The starting design is a 94-residue minibinder that lays its first two helices across a sheet of strands and the neighbouring loops of WhiE ORF VI, a protein from Staphylococcus. All structures and binding outcomes here come from computational prediction, and none has been measured in an assay.

Target sequence: MKIYNTVTIEKNIDFVFNKTNDIDNWKNLFSEYKETEVLLRHNNTLIFRLKNLHDKEWISWRNIDYKKNVAIAKRLYPMFPFESMDIRWEYEKLNENKTKMTWIQEFKPHKDFPKAEKEMKDFLDKNTKKQQNIIKEKLESNEKVWD

Starting design: GEAERRALVAEYAGVFRELGRILYDRFVKRYPKIRSEAELDEVDAQLGDAYDSAAQFFIADYEAKTGDNAVVPYYKRFQREGKAALVAKYRRDN

Predicted structure:
């Protein structure tokens, strides 16, 4: 299954790209992450740990291409409710003060997931849109929340 | 030169060794109690797949950035041997 979510952020593309890919600050940027930790960094590639508000943890691989303004990521092992989760974030400069950020998520349900793939897809889509709007509001603020 | 190539090979040997340590620690925490040989076989497969997935992405990133194929056979050997050692250690300890 695959979902696309897009938001327009009234900031330049380099600001948006760098702030949204600053893994160490994700607990302040996202409403759903409690902890993040970079475990291994080599070139533009990271292995990092995430902990959500329900104390579930997982490890992801991420590559951050600062020249193309693209990030790709993958969970390294299955974690309920997903058997797999592959992520691509794309950024498009609309003008000097306006960026289009698109999140592409491709996933398979865990083998033990009881059902209705549509329910999983709709939940993930709604939650992703919520997180994008939270990020938009934080990045567009004139307050120095993440200096 | 040859000295620079040796340094790159040693660097990635370190990267793949650290990857193994990270995944070992996480899988011990994720599966604190293995109850059967069938469960251990499944966990070993997941561990091996996770190692391969991460190692392949590190190698692909190197190739994409440098276009240098001379050291890639060493990196693929490190991946193969590192995976085997990791899965064997995990099975022995758990």
């Amino acid at each position: 299954m695959k979902i696309y979510n897009t938001v327009t952020i009234e900031k330049n593309i380099d600001f948006v790209f760098n702030k949204t890919n600053d893994i160490d600050n994700w607990k302040n940027l996202f409403s759903e992450y409690k902890e993040t930790e970079v475990l291994l960094r080599h070139n533009n590639t990271l292995i990092f740990r995430l902990k959500n508000l329900h104390d579930k943890e997982w490890i992801s691989w991420r590559n951050i291409d600062y020249k193309k303004n693209v990030a790709i990521a993958k969970r390294l092992y299955p974690m309920f409710p997903f058997e797999s989760m592959d992520i691509r974030w794309e950024y498009e400069k609309l003008n000097e003060n306006k960026t289009k950020m698109t999140w592409i998520q491709e996933f398979k349900p865990h083998k033990d997931f009881p059902k209705a793939e549509k329910e999983m897809k709709d939940f993930l889509d709604k939650n992703t849109k919520k997180q994008q709007n939270i990020i938009k509001e934080k990045l567009e603020s004139n307050e120095k929340v993440w200096d | 030169g040859e000295a620079e190539r040796r340094a790159l090979v040693a660097e990635y040997a370190g990267v793949f060794r650290e990857l193994g340590r990270i995944l070992y620690d996480r899988f011990v925490k994720r599966y604190p109690k293995i109850r059967s040989e069938a469960e251990l076989d499944e966990v070993d497969a997941q561990l091996g797949d996770a190692y391969d997935s991460a190692a392949q992405f590190f190698i692909a990133d190197y190739e994409a950035k440098t276009g240098d194929n001379a050291v890639v056979p060493y990196y693929k050997r490190f991946q193969r041997e590192g995976k085997a050692a990791l899965v064997a250690k995990y099975r022995r300890d758990n």

Residues belong to the binder unless labelled as the target's. In helix 1, Glu11, Tyr12 and Val15 gather around target His42, while Glu18 and Ile22 meet target Leu40. Arg26 forms a salt bridge with target Glu57, and Phe27 and Arg30 rest against target Tyr77.

In helix 2, Gln46, Ala50 and Ala54 follow the target loop containing Leu76 and Pro78. Phe57 lies against target Trp61 and Lys74, and Phe58 sits among target Leu40, His42, Thr45 and Ile47. Asp61 hydrogen-bonds to target Thr45 and Asn63. Each mutant is compared with the best design so far, called the incumbent.

Bearing Y12T+L23I, the binder is predicted to bind the target less strongly. Tyr12 hydrogen-bonds to target His42 and Asn43, but the shorter threonine keeps no lasting contact. Ile23 meets target Leu76 more fully than leucine does, and Ser53 gains a hydrogen bond to target Trp61. These gains may be too small to repay the loss of the tyrosine's reach.

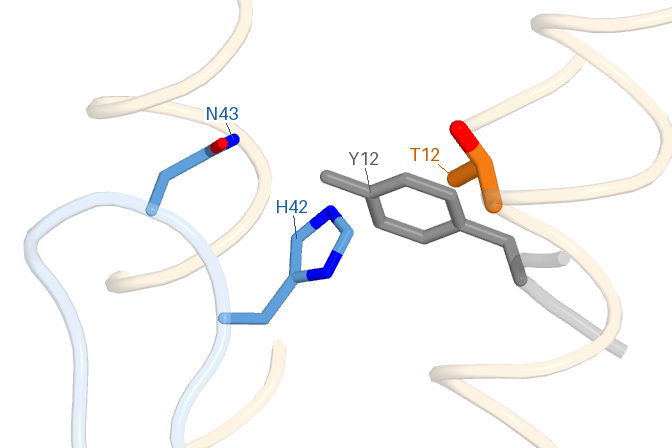
Y12T beside target His42 and Asn43, with the old side chain in gray, the new one in orange and target residues in blue. These views use one predicted model apiece and draw its polar contacts as dashes; some don't hold up in repeat predictions, and the text doesn't count them.

If the binder is given L23A+S53A, it is expected to bind far worse. Leu23 and Ser53 only graze the target; Ala23 loses touch, and Ala53 just brushes target Trp61. The salt bridges from Arg26 to target Glu57 and from Glu42 to target Lys111 also disappear, with Arg26 turning to target Glu37. Lightly contacting residues may therefore help position their neighbours.

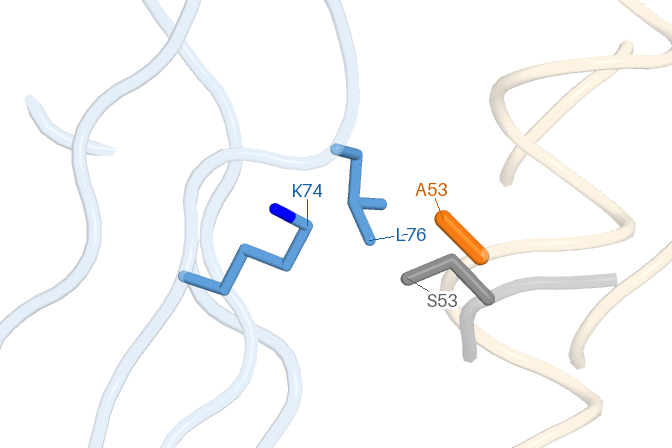
S53A with target Lys74 and Leu76.

L19F+F57G is predicted to impair binding. Phe19 fits against target Ile47, which leucine only skims, but Gly57 gives up the ring that covers target Trp61 and Lys74. Glycine also tends to destabilize helices, a plausible further cost.

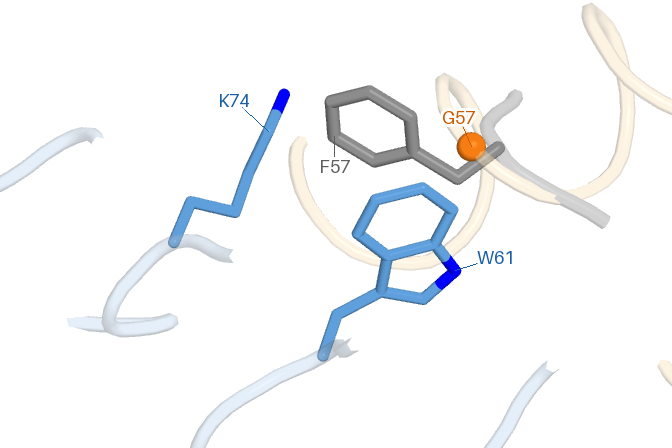
F57G with target Trp61 and Lys74.

With L23D+F57V, predicted binding is much weaker. The mutant cannot be placed reliably on the target, so its contacts are unknown. Aspartate would bring a charge near the hydrophobic target Leu76, and valine is less suited to a helix than phenylalanine, but either explanation is conjecture.

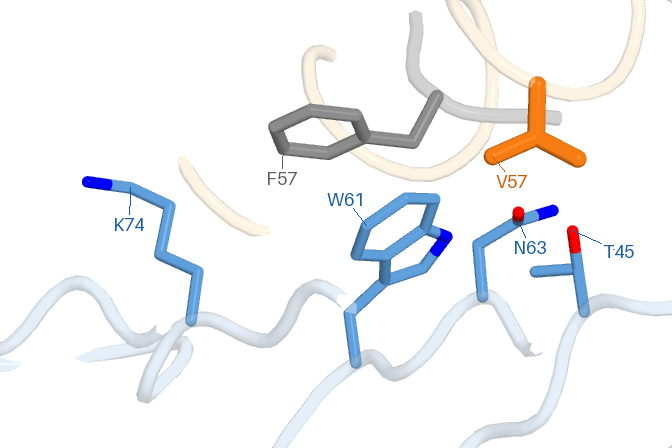
F57V, overlaid on the earlier design's pose, with target Thr45, Trp61, Asn63 and Lys74.

Given R30D+A54R, the binder is expected to bind far worse. Arg54 reaches target Trp61, Lys74 and Leu76 and hydrogen-bonds to the backbone of target Arg75. Asp30, however, loses arginine's hydrogen bond to the backbone of target Pro78 and hardly meets target Tyr77. Ala50 and Phe58 also lose contacts, suggesting that the bulky Arg54 makes room at its neighbours' expense.

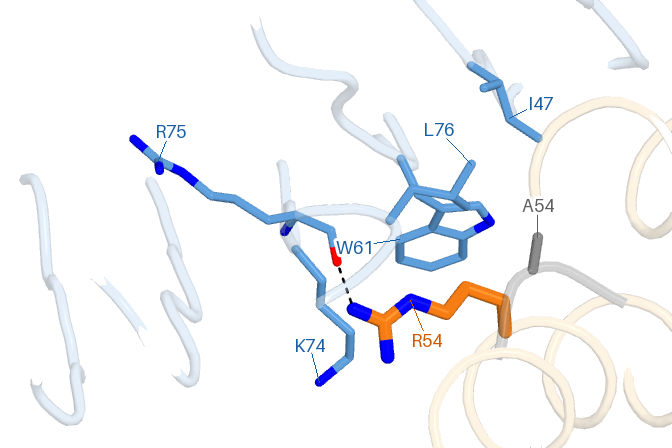
A54R with target Ile47, Trp61, Lys74, Arg75 and Leu76.

R30Y+D61F weakens the modelled binding. Tyr30 only skims target Glu57 and Tyr77, without the backbone hydrogen bond of Arg30. Phe61 leans on target Asn63 but cannot make the hydrogen bonds of aspartate. A new salt bridge from Lys29 to target Glu57 apparently does not compensate.

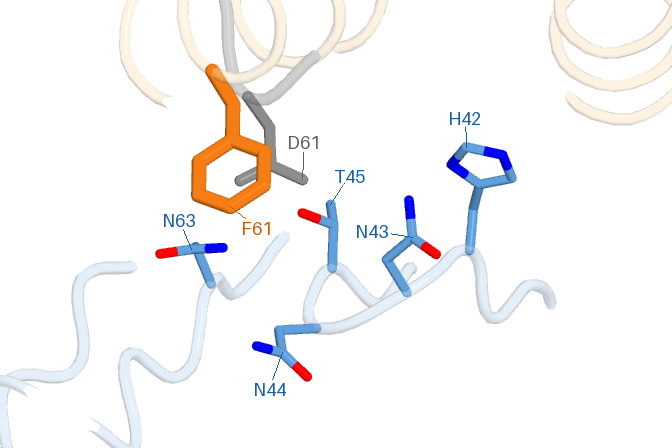
D61F with target His42, Asn43, Asn44, Thr45 and Asn63.

Carrying E42S+Q46Y, the binder is expected to bind less strongly. Ser42 cannot keep glutamate's salt bridge to target Lys111, and Tyr46 meets target Pro78 just as glutamine already does. Arg26 again trades target Glu57 for Glu37. The larger ring seems to offer little in return for the altered charge pairs.

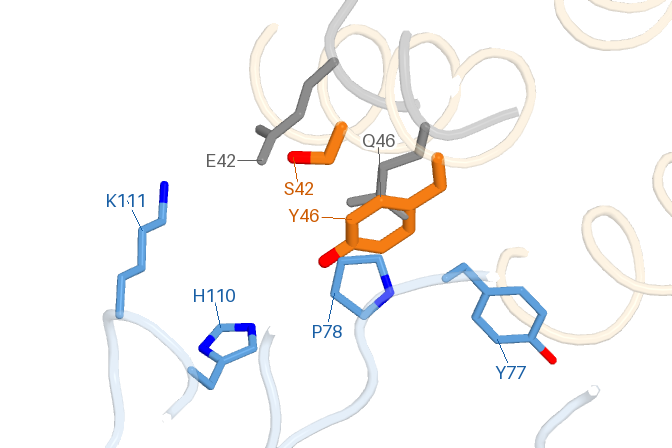
Q46Y and E42S with target Tyr77, Pro78, His110 and Lys111.

If the binder receives F57Q+D61V, it is predicted to bind far better. Gln57 stays against target Trp61 while releasing target Lys74. Val61 gives up the aspartate's hydrogen bonds and lightly touches target Asn43, Thr45 and Asn63. Elsewhere, Leu19 settles against target Ile47 and Ser53 hydrogen-bonds to target Trp61, though Ala54 eases away from target Leu76.

Removing a partly buried charge may save the cost of stripping water from it, and a slimmer residue at 57 may let the helices seat better. Neither substitution can be credited alone. Both are carried forward in the new incumbent.

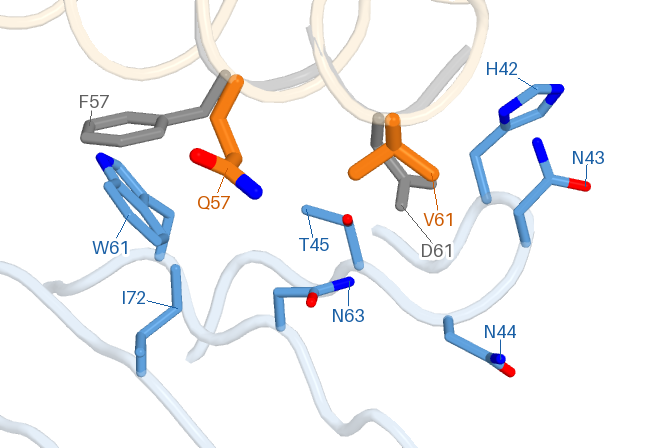
F57Q and D61V with target His42, Asn43, Asn44, Thr45, Trp61, Asn63 and Ile72.

V28K+G82I is predicted to improve binding. Neither position, in helix 1 and helix 3 respectively, contacts the target consistently before or after, so the interface does not explain the gain. Replacing a helical glycine might steady the binder's fold. This mutant becomes the incumbent, keeping the changes at 57 and 61.

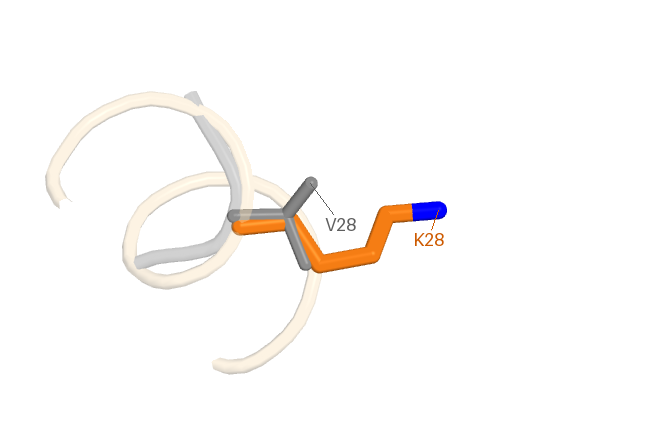
V28K, with no target residue close enough to be drawn.

Bearing E18D+A54G, the binder has lower predicted affinity than this incumbent. Both substitutions remove a carbon. Asp18 only grazes target Leu40, which glutamate lies against, and Gly54 loses alanine's slight contact with target Ile47. Both new residues also favor helices less than the ones they replace.

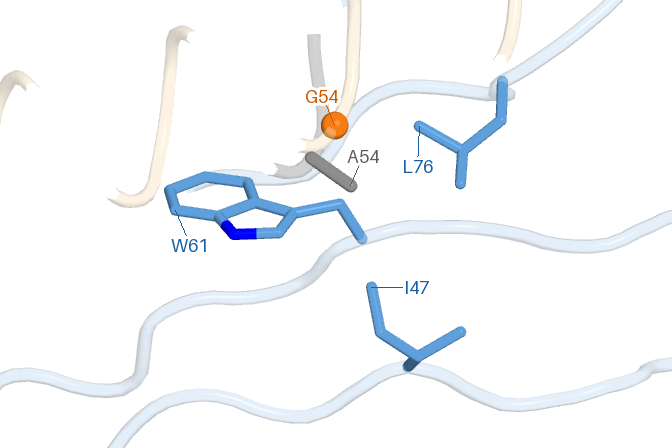
A54G with target Ile47, Trp61 and Leu76.

If V15A+F58V is introduced, the binder is expected to bind far worse. Ala15 still meets target His42, but Val58 only brushes that histidine and abandons target Leu40, Thr45 and Ile47. The contacts point to the missing phenyl ring as the main cost, since valine is too short to span this largely hydrophobic patch.

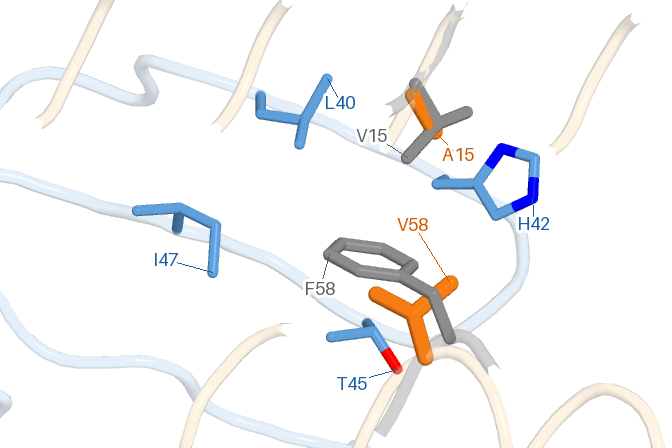
F58V and V15A with target Leu40, His42, Thr45 and Ile47.

V15F+K29R is computed to impair binding. Phe15 contacts target His42 as valine does, without finding another partner. In the incumbent, Lys29 forms a salt bridge with target Glu57, which Arg29 fails to keep despite having the same charge. Tyr12 regains a hydrogen bond to target His42 and Ala54 returns to target Leu76, apparently without making up the difference.

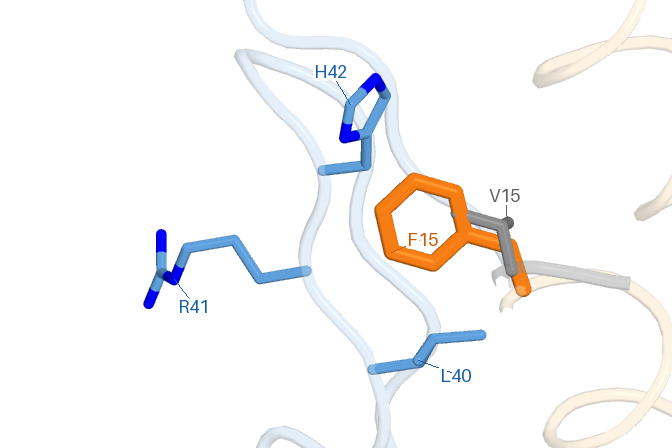
V15F with target Leu40, Arg41 and His42.

With L19E+S53P, the binder is predicted to bind much less strongly. No dependable bound arrangement emerges, so only general chemistry can suggest why. Glutamate would put a charge where Leu19 meets the hydrophobic target Ile47. Proline would strain helix 2 and remove the hydroxyl that bonds to target Trp61.

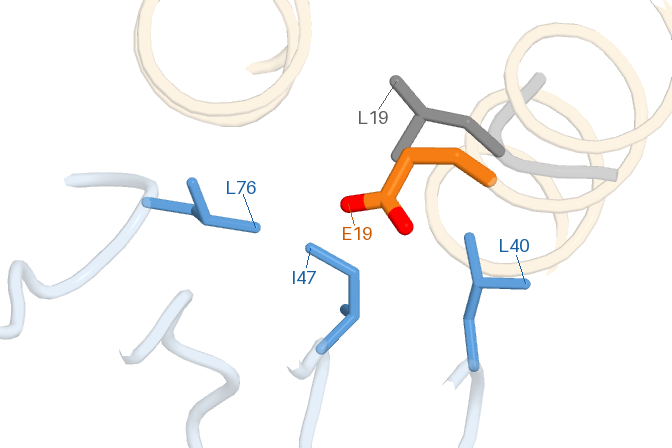
L19E, overlaid on the earlier design's pose, with target Leu40, Ile47 and Leu76.

Given R30H+Q57S, the binder is predicted to bind worse. His30 preserves arginine's contact with target Tyr77 and its bond to the backbone of target Pro78, and adds target Met79. Ser57 remains against target Trp61 but lacks the hydrogen bond that Gln57 makes to target Asn63 in the incumbent. That bond is the clearest loss, although the missing charge at 30 could also matter.

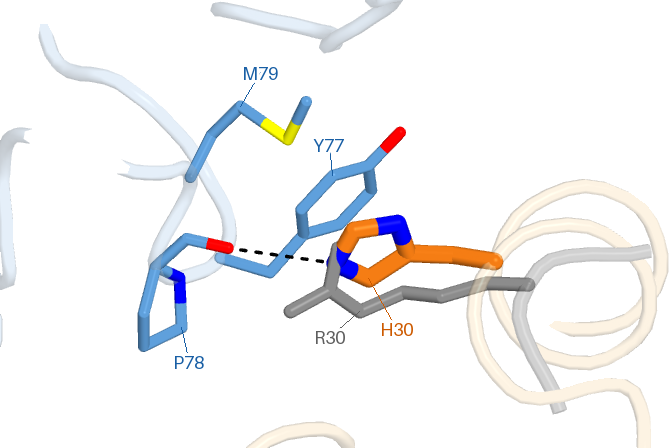
R30H with target Tyr77, Pro78 and Met79.

E11Y+K29R lowers the predicted affinity. Tyr11 reproduces both the packing and the hydrogen bond of glutamate at target His42. Arg29 again misses the salt bridge to target Glu57, and Ile22 slips off target Leu40. The repeated loss suggests that lysine's geometry suits position 29 better, though K29R is not tested alone.

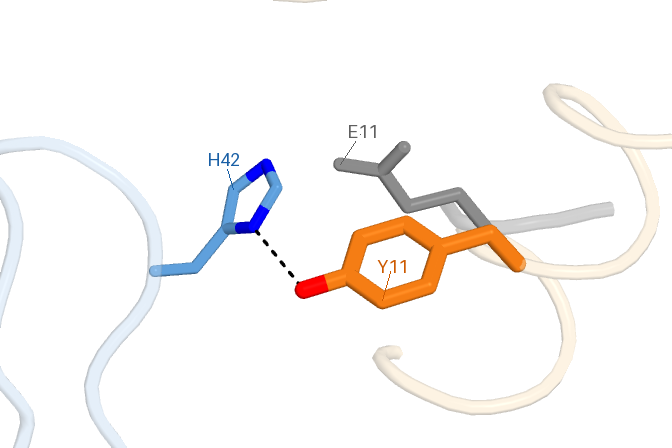
E11Y with target His42.

Bearing F27H+A54V, the binder is expected to bind less strongly. His27 keeps only a trace of phenylalanine's contact with target Tyr77. Val54 presses against target Ile47, Trp61 and Leu76, which alanine only skims, but Leu19 and Phe58 lose target Ile47 and Gln46 loses target Pro78. As with Arg54, extra bulk here may displace other contacts.

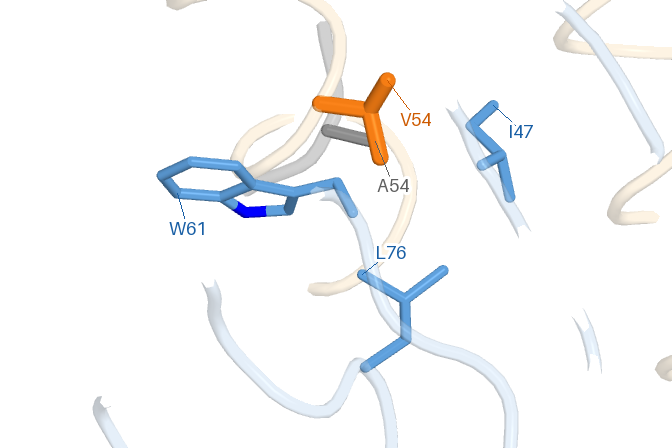
A54V with target Ile47, Trp61 and Leu76.

If the binder is given L23Q+S53R, it is predicted to bind far worse. Gln23 exchanges leucine's light contacts with target Ile59 and Leu76 for a glancing one with target Tyr77. Arg53 loses the hydrogen bond to target Trp61 and finds no stable partner. The whole binder shifts, breaking the bonds from Glu11 to target His42 and Arg26 to target Glu57, perhaps because arginine cannot fit in serine's space.

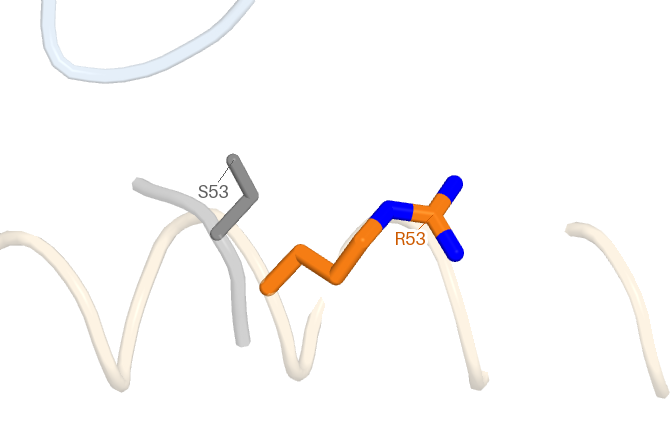
S53R, with the old binder overlaid on the new pose and no target residue close enough to be drawn.

L23W+R30I is expected to impair binding severely. Trp23 spreads over target Ile59, Leu76 and Tyr77, but Ile30 loses both target Tyr77 and the backbone bond to target Pro78. Phe27 and Gln46 also leave that loop, and Leu19 moves from target Ile47 to Leu40. The large indole may crowd the site just as the arginine's hold on it is removed.

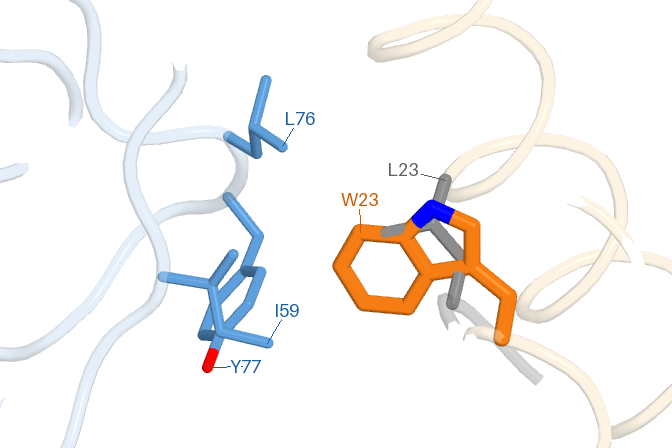
L23W with target Ile59, Leu76 and Tyr77.

The best design overall carries V28K+F57Q+D61V+G82I. It is predicted to bind far better than the starting design, and its interface is modelled with confidence.

Final design: GEAERRALVAEYAGVFRELGRILYDRFKKRYPKIRSEAELDEVDAQLGDAYDSAAQQFIAVYEAKTGDNAVVPYYKRFQREIKAALVAKYRRDN

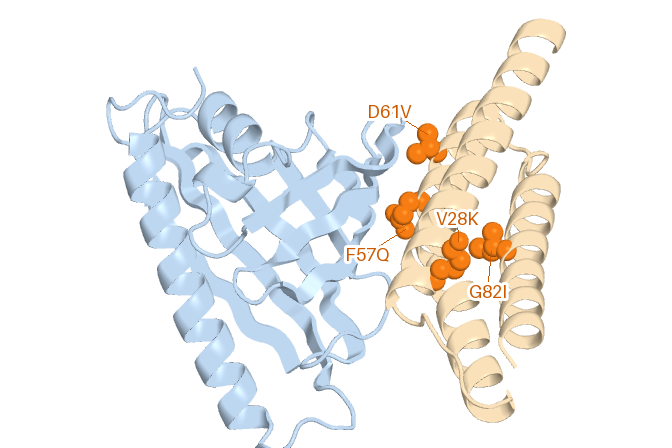
The final complex, with the target in pale blue, the binder in pale orange and the side chains that differ from the start as orange spheres.

Because every mutant changes two positions, the preferences of single residues remain inferences. On the target's strands, the predictions favor a hydrophobic core: a large aromatic at 58 spanning target Leu40, His42, Thr45 and Ile47, supported by Leu19 and Ile22. Glu11, Tyr12 and Val15 surround target His42, and Glu18 has the length to reach target Leu40. Near target Trp61 and Asn63, the predictions favor a small hydrogen-bonding Ser53 and the combination of a longer, polar Gln57 with a compact, uncharged Val61.

At the target loop holding Leu76, Tyr77 and Pro78, the predictions favor a hydrophobic ring at 27 and an arginine at 30 that can bond to the backbone, with Gln46 and Ala50 alongside. Arg26 and Lys29 supply positive charge for target Glu57. Away from the interface, Lys28 and Ile82 are favored as a pair.

The predictions argue against shrinking Phe58, putting acidic residues against the hydrophobic surface, and introducing glycine or proline into helix 2. They also favor keeping Leu23 and Ala54, which touch the target only lightly: mutants with bulkier residues there gain local contacts but lose others, and those with smaller ones are also predicted to bind worse.